Interviewer: The target is a thioredoxin-like fold domain-containing protein from Bacteria candidate phyla.

Target sequence: MEIRILGPGCPRCHEVEKRTIEVLAKMDVAADVQRISDMKKIMEYKILATPGLVINGKVVCSGKIPAKDEIKKWIEAELS

Starting minibinder: DDEYLELLELFANAEFDSDNIESAMQMFLYAVEELKDKFPKKVEKNLEKFIDKVEKMIASGKVSEESRAKVNKLLKRLRKILREIRAQ

Designer: None of these binders has been made or tested, so every structure and binding effect is a prediction.

Interviewer: How does a binder with E3V and F16L compare with the starting design?

Designer: It is predicted to fall short. In the binder's first helix, E3 rests against target K46, while valine only grazes target M43 and E44. In the following loop, F16 lies against target L48, a contact leucine fails to hold. Both replacements may lack reach, so the start remains the current lead.

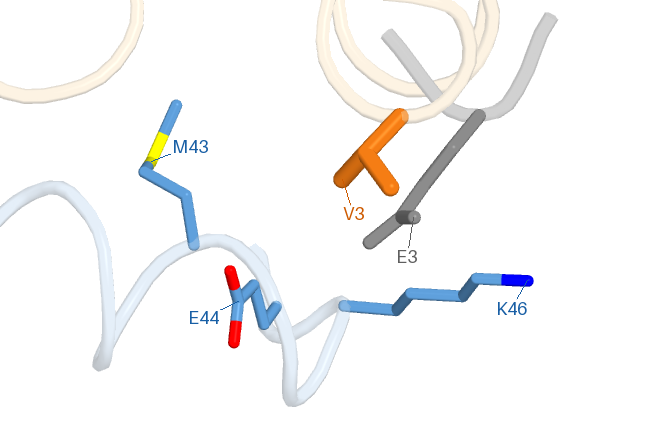
E3V near target M43, E44 and K46, with the old side chain gray, the new one orange and target residues blue. Throughout, dashed lines are the polar contacts of just the one model drawn; some don't hold up in repeat predictions, and the text doesn't count them.

Interviewer: Gain, loss or no change from A14W, F16I and N20M?

Designer: A large predicted loss. All three sit in the binder's loop. W14 gains contact with target L48, and M20 keeps the asparagine's contacts with target A49 and G63, but I16 lets go of L48. Tryptophan may be a poor substitute for the ring at 16, though the changes can't be separated.

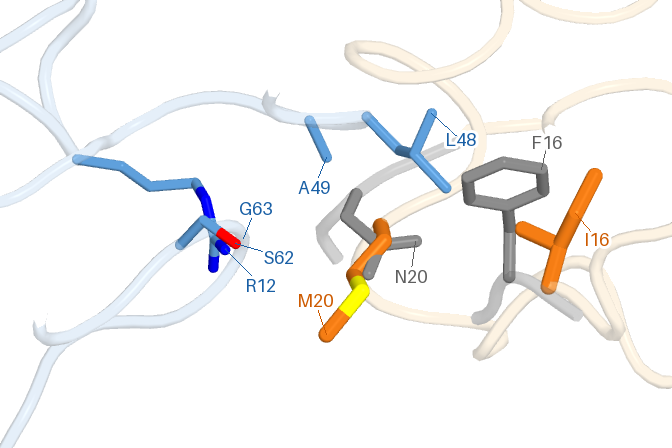
N20M and F16I with target R12, L48, A49, S62 and G63.

Interviewer: What would you anticipate from Y30A with N46L?

Designer: A steep decline in predicted binding. Y30, on the binder's second helix, covers target M39, K40 and M43. Alanine loses K40 and offers the methionines far less surface. Binder position 46 makes no steady target contact either way, so I suspect the missing ring.

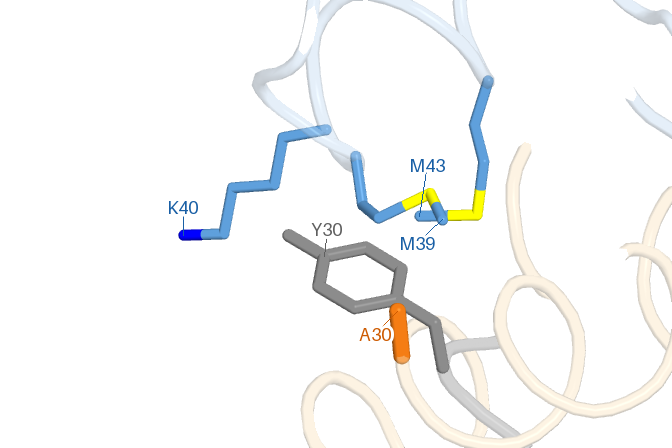
Y30A beside target M39, K40 and M43.

Interviewer: How would you classify F16M, D19Q and M27N together?

Designer: Strongly affinity-reducing in the prediction, with no reliable bound arrangement. In the lead, binder F16 touches target L48, D19 makes a backbone hydrogen bond to target R12, and M27, on the second helix, sits among target M39, M43, I47 and A49. Polar asparagine probably suits that greasy patch badly, but any of the changes could contribute.

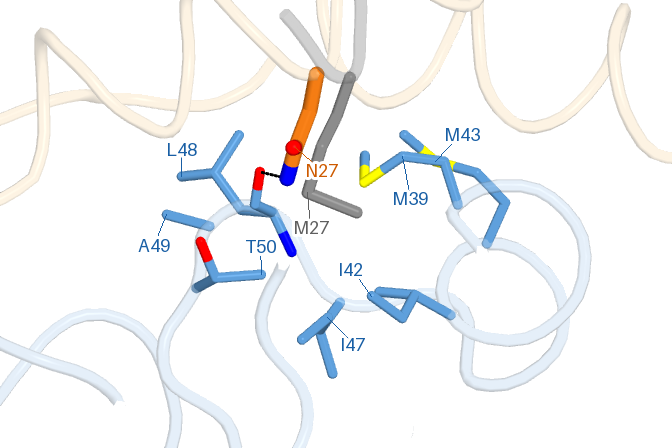
M27N with target M39, I42, M43, I47, L48, A49 and T50.

Interviewer: How does M27L with Y30F measure up to the current lead?

Designer: It is predicted to outperform it, and both changes carry forward. Leucine keeps the methionine's partners and adds target L48 and T50, perhaps because its branched shape fills the patch better. F30 still covers target M39, K40 and M43, so the tyrosine hydroxyl appears dispensable. The credit belongs to the pair.

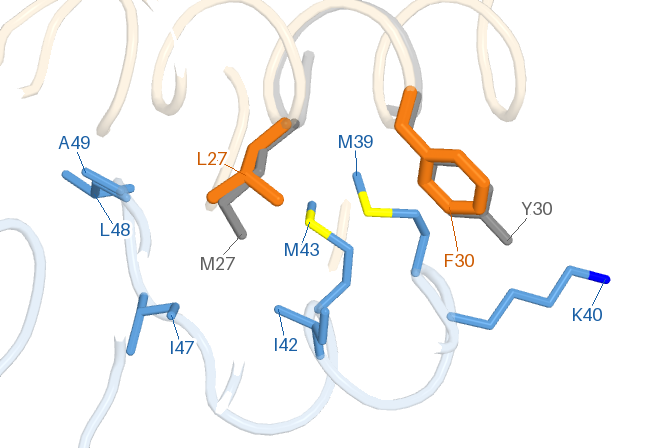
M27L and Y30F against target M39, K40, I42, M43, I47, L48 and A49.

Interviewer: Is E3M, L7M and L10R a gain, a loss or neither?

Designer: A predicted gain, and this trio on the first helix joins the lead. M3 gives up a salt bridge to target K46 but lies against both K46 and target M43. M7 extends beyond K46 to target M43 and I47. R10 keeps the contact with target L48 and adds a hydrogen bond to the K46 backbone. Long, flexible side chains seem to suit this edge.

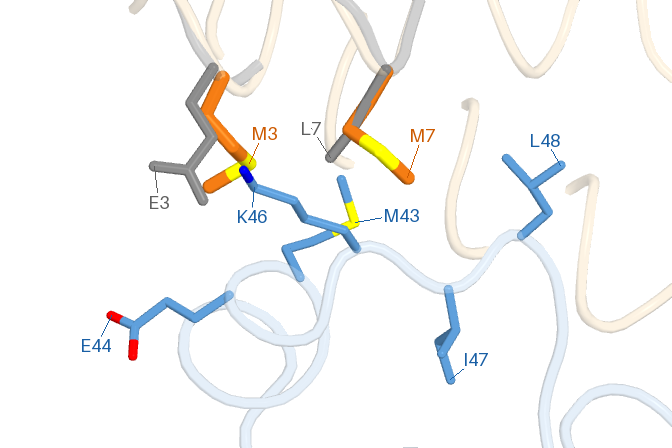
L7M and E3M with target M43, E44, K46, I47 and L48.

Interviewer: What do you expect from N20D, S23A and L27F?

Designer: A sharp predicted decline, with no trustworthy model of the complex. In the lead, N20 touches target A49 and G63, and S23, on the second helix, hydrogen-bonds to the backbone of target T50. Alanine cannot make that side-chain bond, aspartate adds a charge, and phenylalanine may crowd the leucine's site. I can't tell which matters most.

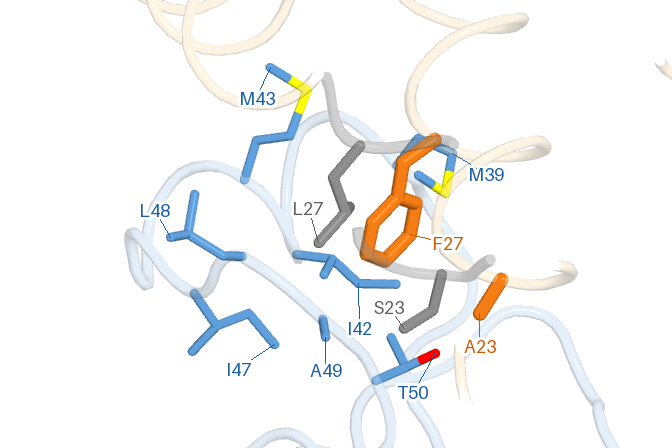
L27F and S23A with target M39, I42, M43, I47, L48, A49 and T50.

Interviewer: Is M7T with D19Q enhancing, reducing or neutral?

Designer: Affinity-reducing, by prediction. The shorter threonine keeps target M43 but loses K46 and I47. Q19 retains the backbone hydrogen bond to target R12, so lost reach at binder position 7 is the likelier cause.

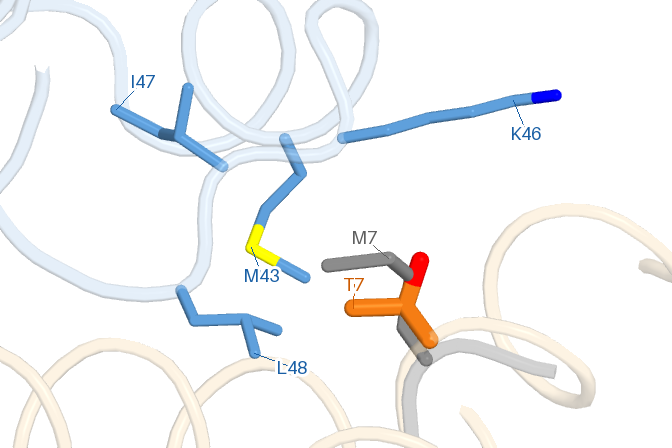
M7T near target M43, K46, I47 and L48.

Interviewer: Where do Y4Q and F30M stand against the current lead?

Designer: Below it in predicted affinity. Y4, on the first helix, leans on target M43. Glutamine loses that contact, and binder M3 and M7 also slip off M43. M30 keeps the phenylalanine's partners, so the loss may come from uncovering M43, though a flexible methionine could also fit less snugly than a ring.

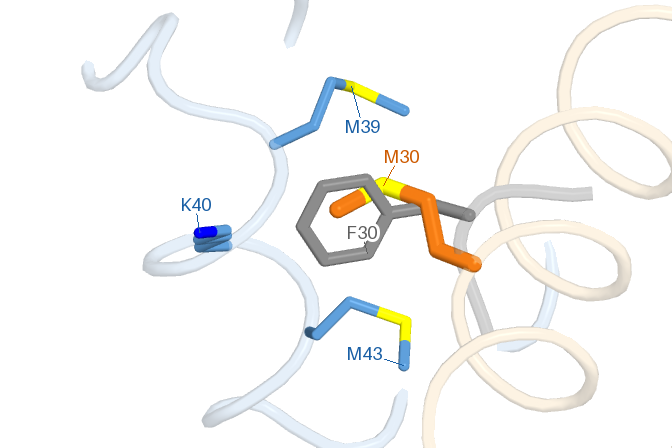
F30M beside target M39, K40 and M43.

Interviewer: Gain, loss or no change with D1S, Q26A and K70R?

Designer: A gain in the model, so all three enter the lead. Binder position 1, at the chain's start, and 70, in the fourth helix, have no steady target contact before or after. On the second helix, Q26 brushes target P8 and M39, and alanine brushes only M39. The contacts don't explain this improvement.

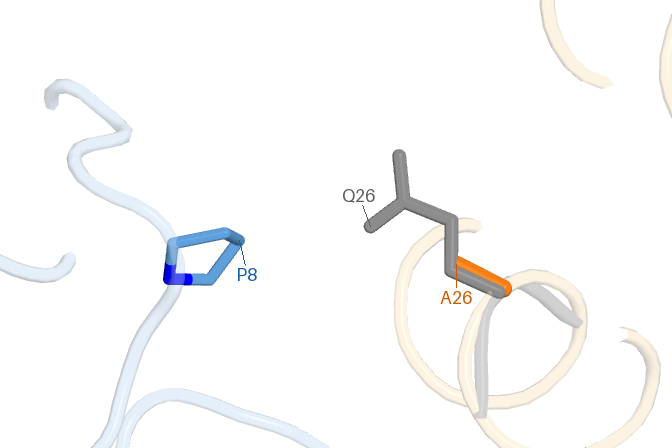
Q26A near target P8.

Interviewer: And if you tried M7H with K56R?

Designer: I'd expect a decline in binding. Yet histidine keeps target M43 and K46, adds I47 and L48, and hydrogen-bonds to the I47 backbone. Binder position 56, in the third helix, stays off the interface. Burying a polar ring may cost more than those contacts return.

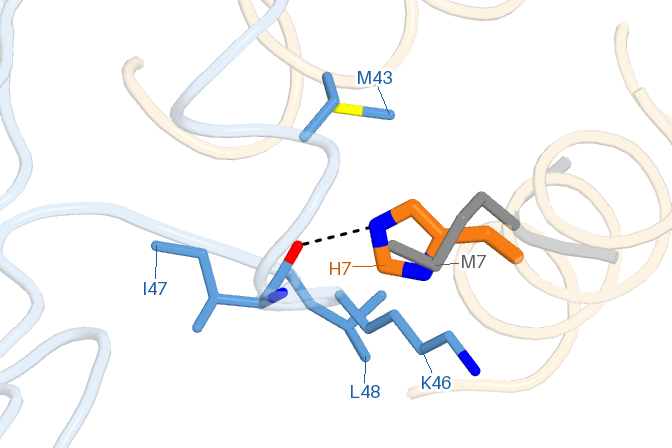
M7H with target M43, K46, I47 and L48.

Interviewer: Which class do R10M, A24V and L27F fall into?

Designer: They are predicted to reduce affinity greatly. M10 keeps target L48 but loses the hydrogen bond to the target's K46 backbone. V24, like the alanine, only skims target L48 and A49. F27 adds target I42 and T50, while binder F16 comes off L48. The larger ring may disturb the fit, and the lost bond could matter too.

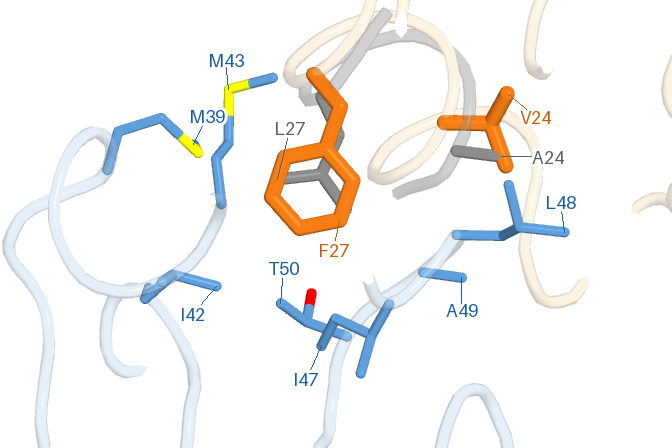
L27F and A24V with target M39, I42, M43, I47, L48, A49 and T50.

Interviewer: How do Y4W, D19R and L27K compare with the lead?

Designer: They fall far short in predicted binding, and no dependable complex emerges. Lysine would put a charge into the hydrophobic patch that L27 fills. R19 would bring a positive charge near target R12, and W4 would add bulk beside target M43. Each is a plausible culprit.

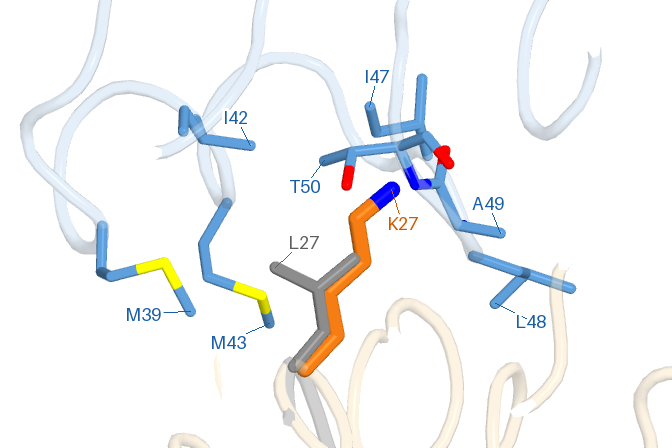
L27K laid onto the earlier design's pose, with target M39, I42, M43, I47, L48, A49 and T50.

Interviewer: Do F16Y, N20L and A31R bring a gain or a loss?

Designer: A heavy predicted loss. Y16 scarcely reaches target L48, and L20 keeps target G63 but loses A49. On the second helix, A31 only grazes target M43, whereas arginine presses against it and bonds to its backbone. Meanwhile, binder Y4 and M7 lose M43, and R10 loses its hydrogen bond, so the arginine may be displacing the first helix.

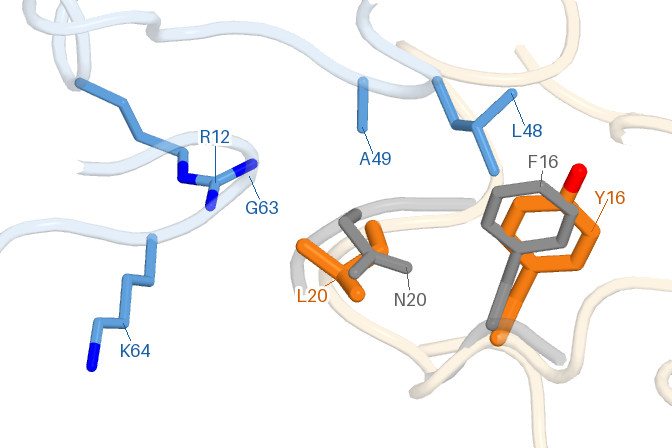
N20L and F16Y with target R12, L48, A49, G63 and K64.

Interviewer: What outcome would you anticipate for F11R, N20S and F30T?

Designer: A marked decline in computed affinity. R11, on the first helix, keeps the phenylalanine's contact with target L48 and bonds to the target's I47 and L48 backbone, but binder R10 loses its own bond. S20 has only a faint hold on target A49 and G63, and T30 keeps target M39 while losing K40 and M43. The new bonds apparently can't offset the lost coverage.

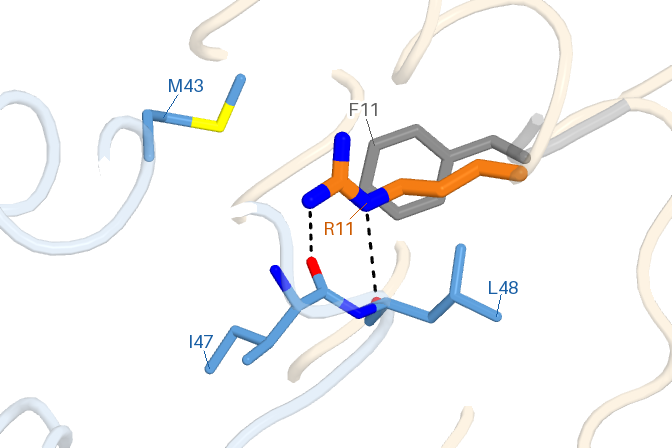
F11R with target M43, I47 and L48.

Interviewer: How would you class D19Y with A24L?

Designer: As affinity-reducing in the model. Y19 preserves the backbone bond to target R12. L24, on the second helix, makes firmer contact with target L48 than alanine does, but binder F16 loses L48 and N20 loses target G63. Added bulk at either position may shift the binder's loop.

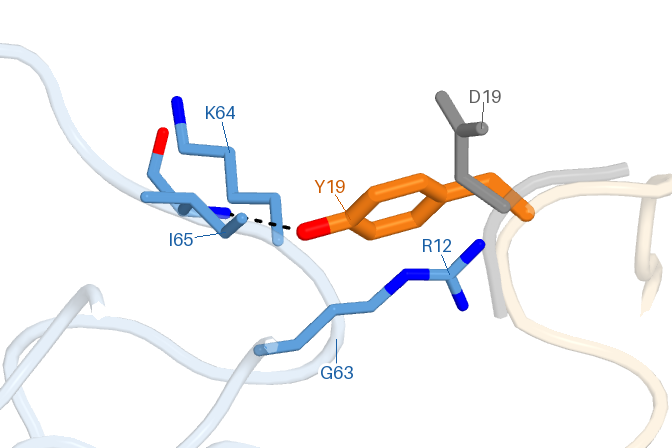
D19Y near target R12, G63, K64 and I65.

Interviewer: How does F11A with A12V fare against the current lead?

Designer: It is predicted to match it closely, and the lead stays as it is. A11 has only a glancing contact with target L48, and neighboring binder position 12 makes no steady target contact either way. Binder N20 gains a bond to the backbone of target G63. Either the F11 ring contributes little or something compensates.

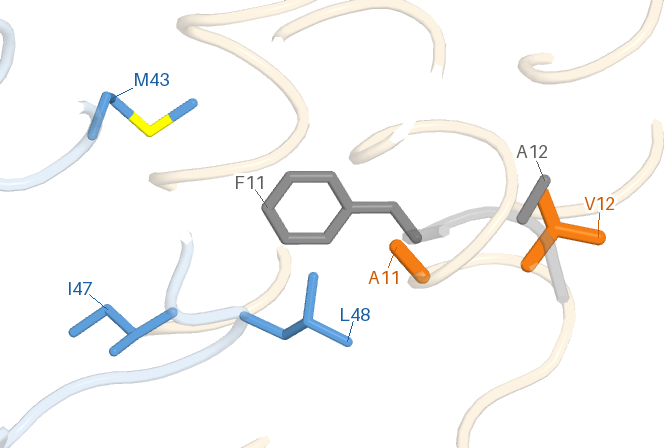
F11A and A12V with target M43, I47 and L48.

Interviewer: Gain, loss or no change from D19Y, S23N and A24T?

Designer: A large predicted loss. Y19 keeps its backbone bond and leans on target R12, and T24 bonds to the backbone of target L48. However, N23 loses the serine's bond to target T50, and binder F16 again leaves L48. Serine's short hydroxyl may be hard to replace, though this round doesn't isolate it.

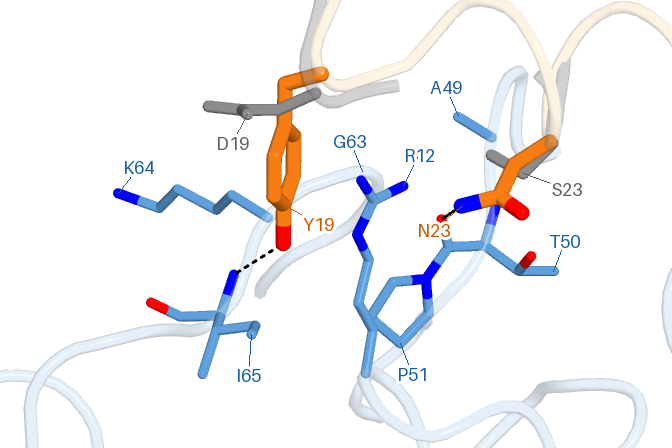
S23N and D19Y with target R12, A49, T50, P51, G63, K64 and I65.

Interviewer: Which design comes out best overall?

Designer: The one carrying D1S, E3M, L7M, L10R, Q26A, M27L, Y30F and K70R. It is predicted to bind far better than the start, with a confidently modelled interface.

Final sequence: SDMYLEMLERFANAEFDSDNIESAMALFLFAVEELKDKFPKKVEKNLEKFIDKVEKMIASGKVSEESRARVNKLLKRLRKILREIRAQ

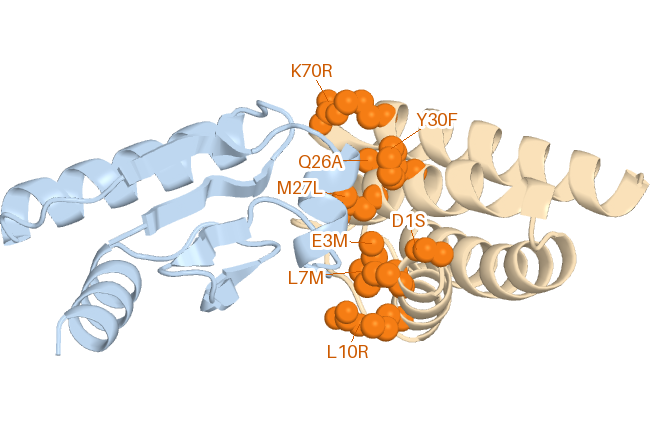
The whole final complex, with the target pale blue, the binder pale orange and side chains that differ from the start as orange spheres.

Interviewer: What does this target want from a binder?

Designer: The predictions favor hydrophobic coverage of target M39, M43 and the I47 to A49 loop. On the binder, that means leucine at 27, phenylalanine at 30, methionines at 3 and 7, tyrosine at 4, and phenylalanine at 16 against target L48. The ring at 11 seems more dispensable.

Around that core, they favor binder R10 and S23 bonding to the target backbone at K46 and T50, N20 against target A49 and G63, and D19's backbone bond to target R12.

They disfavor polar, charged or aromatic replacements at binder position 27, small residues at 30, polar ones at 7, and extra bulk at 24 or 31. Because the changes come in groups, these preferences are inferences. New contacts often accompany weaker predicted binding, especially when existing ones are displaced.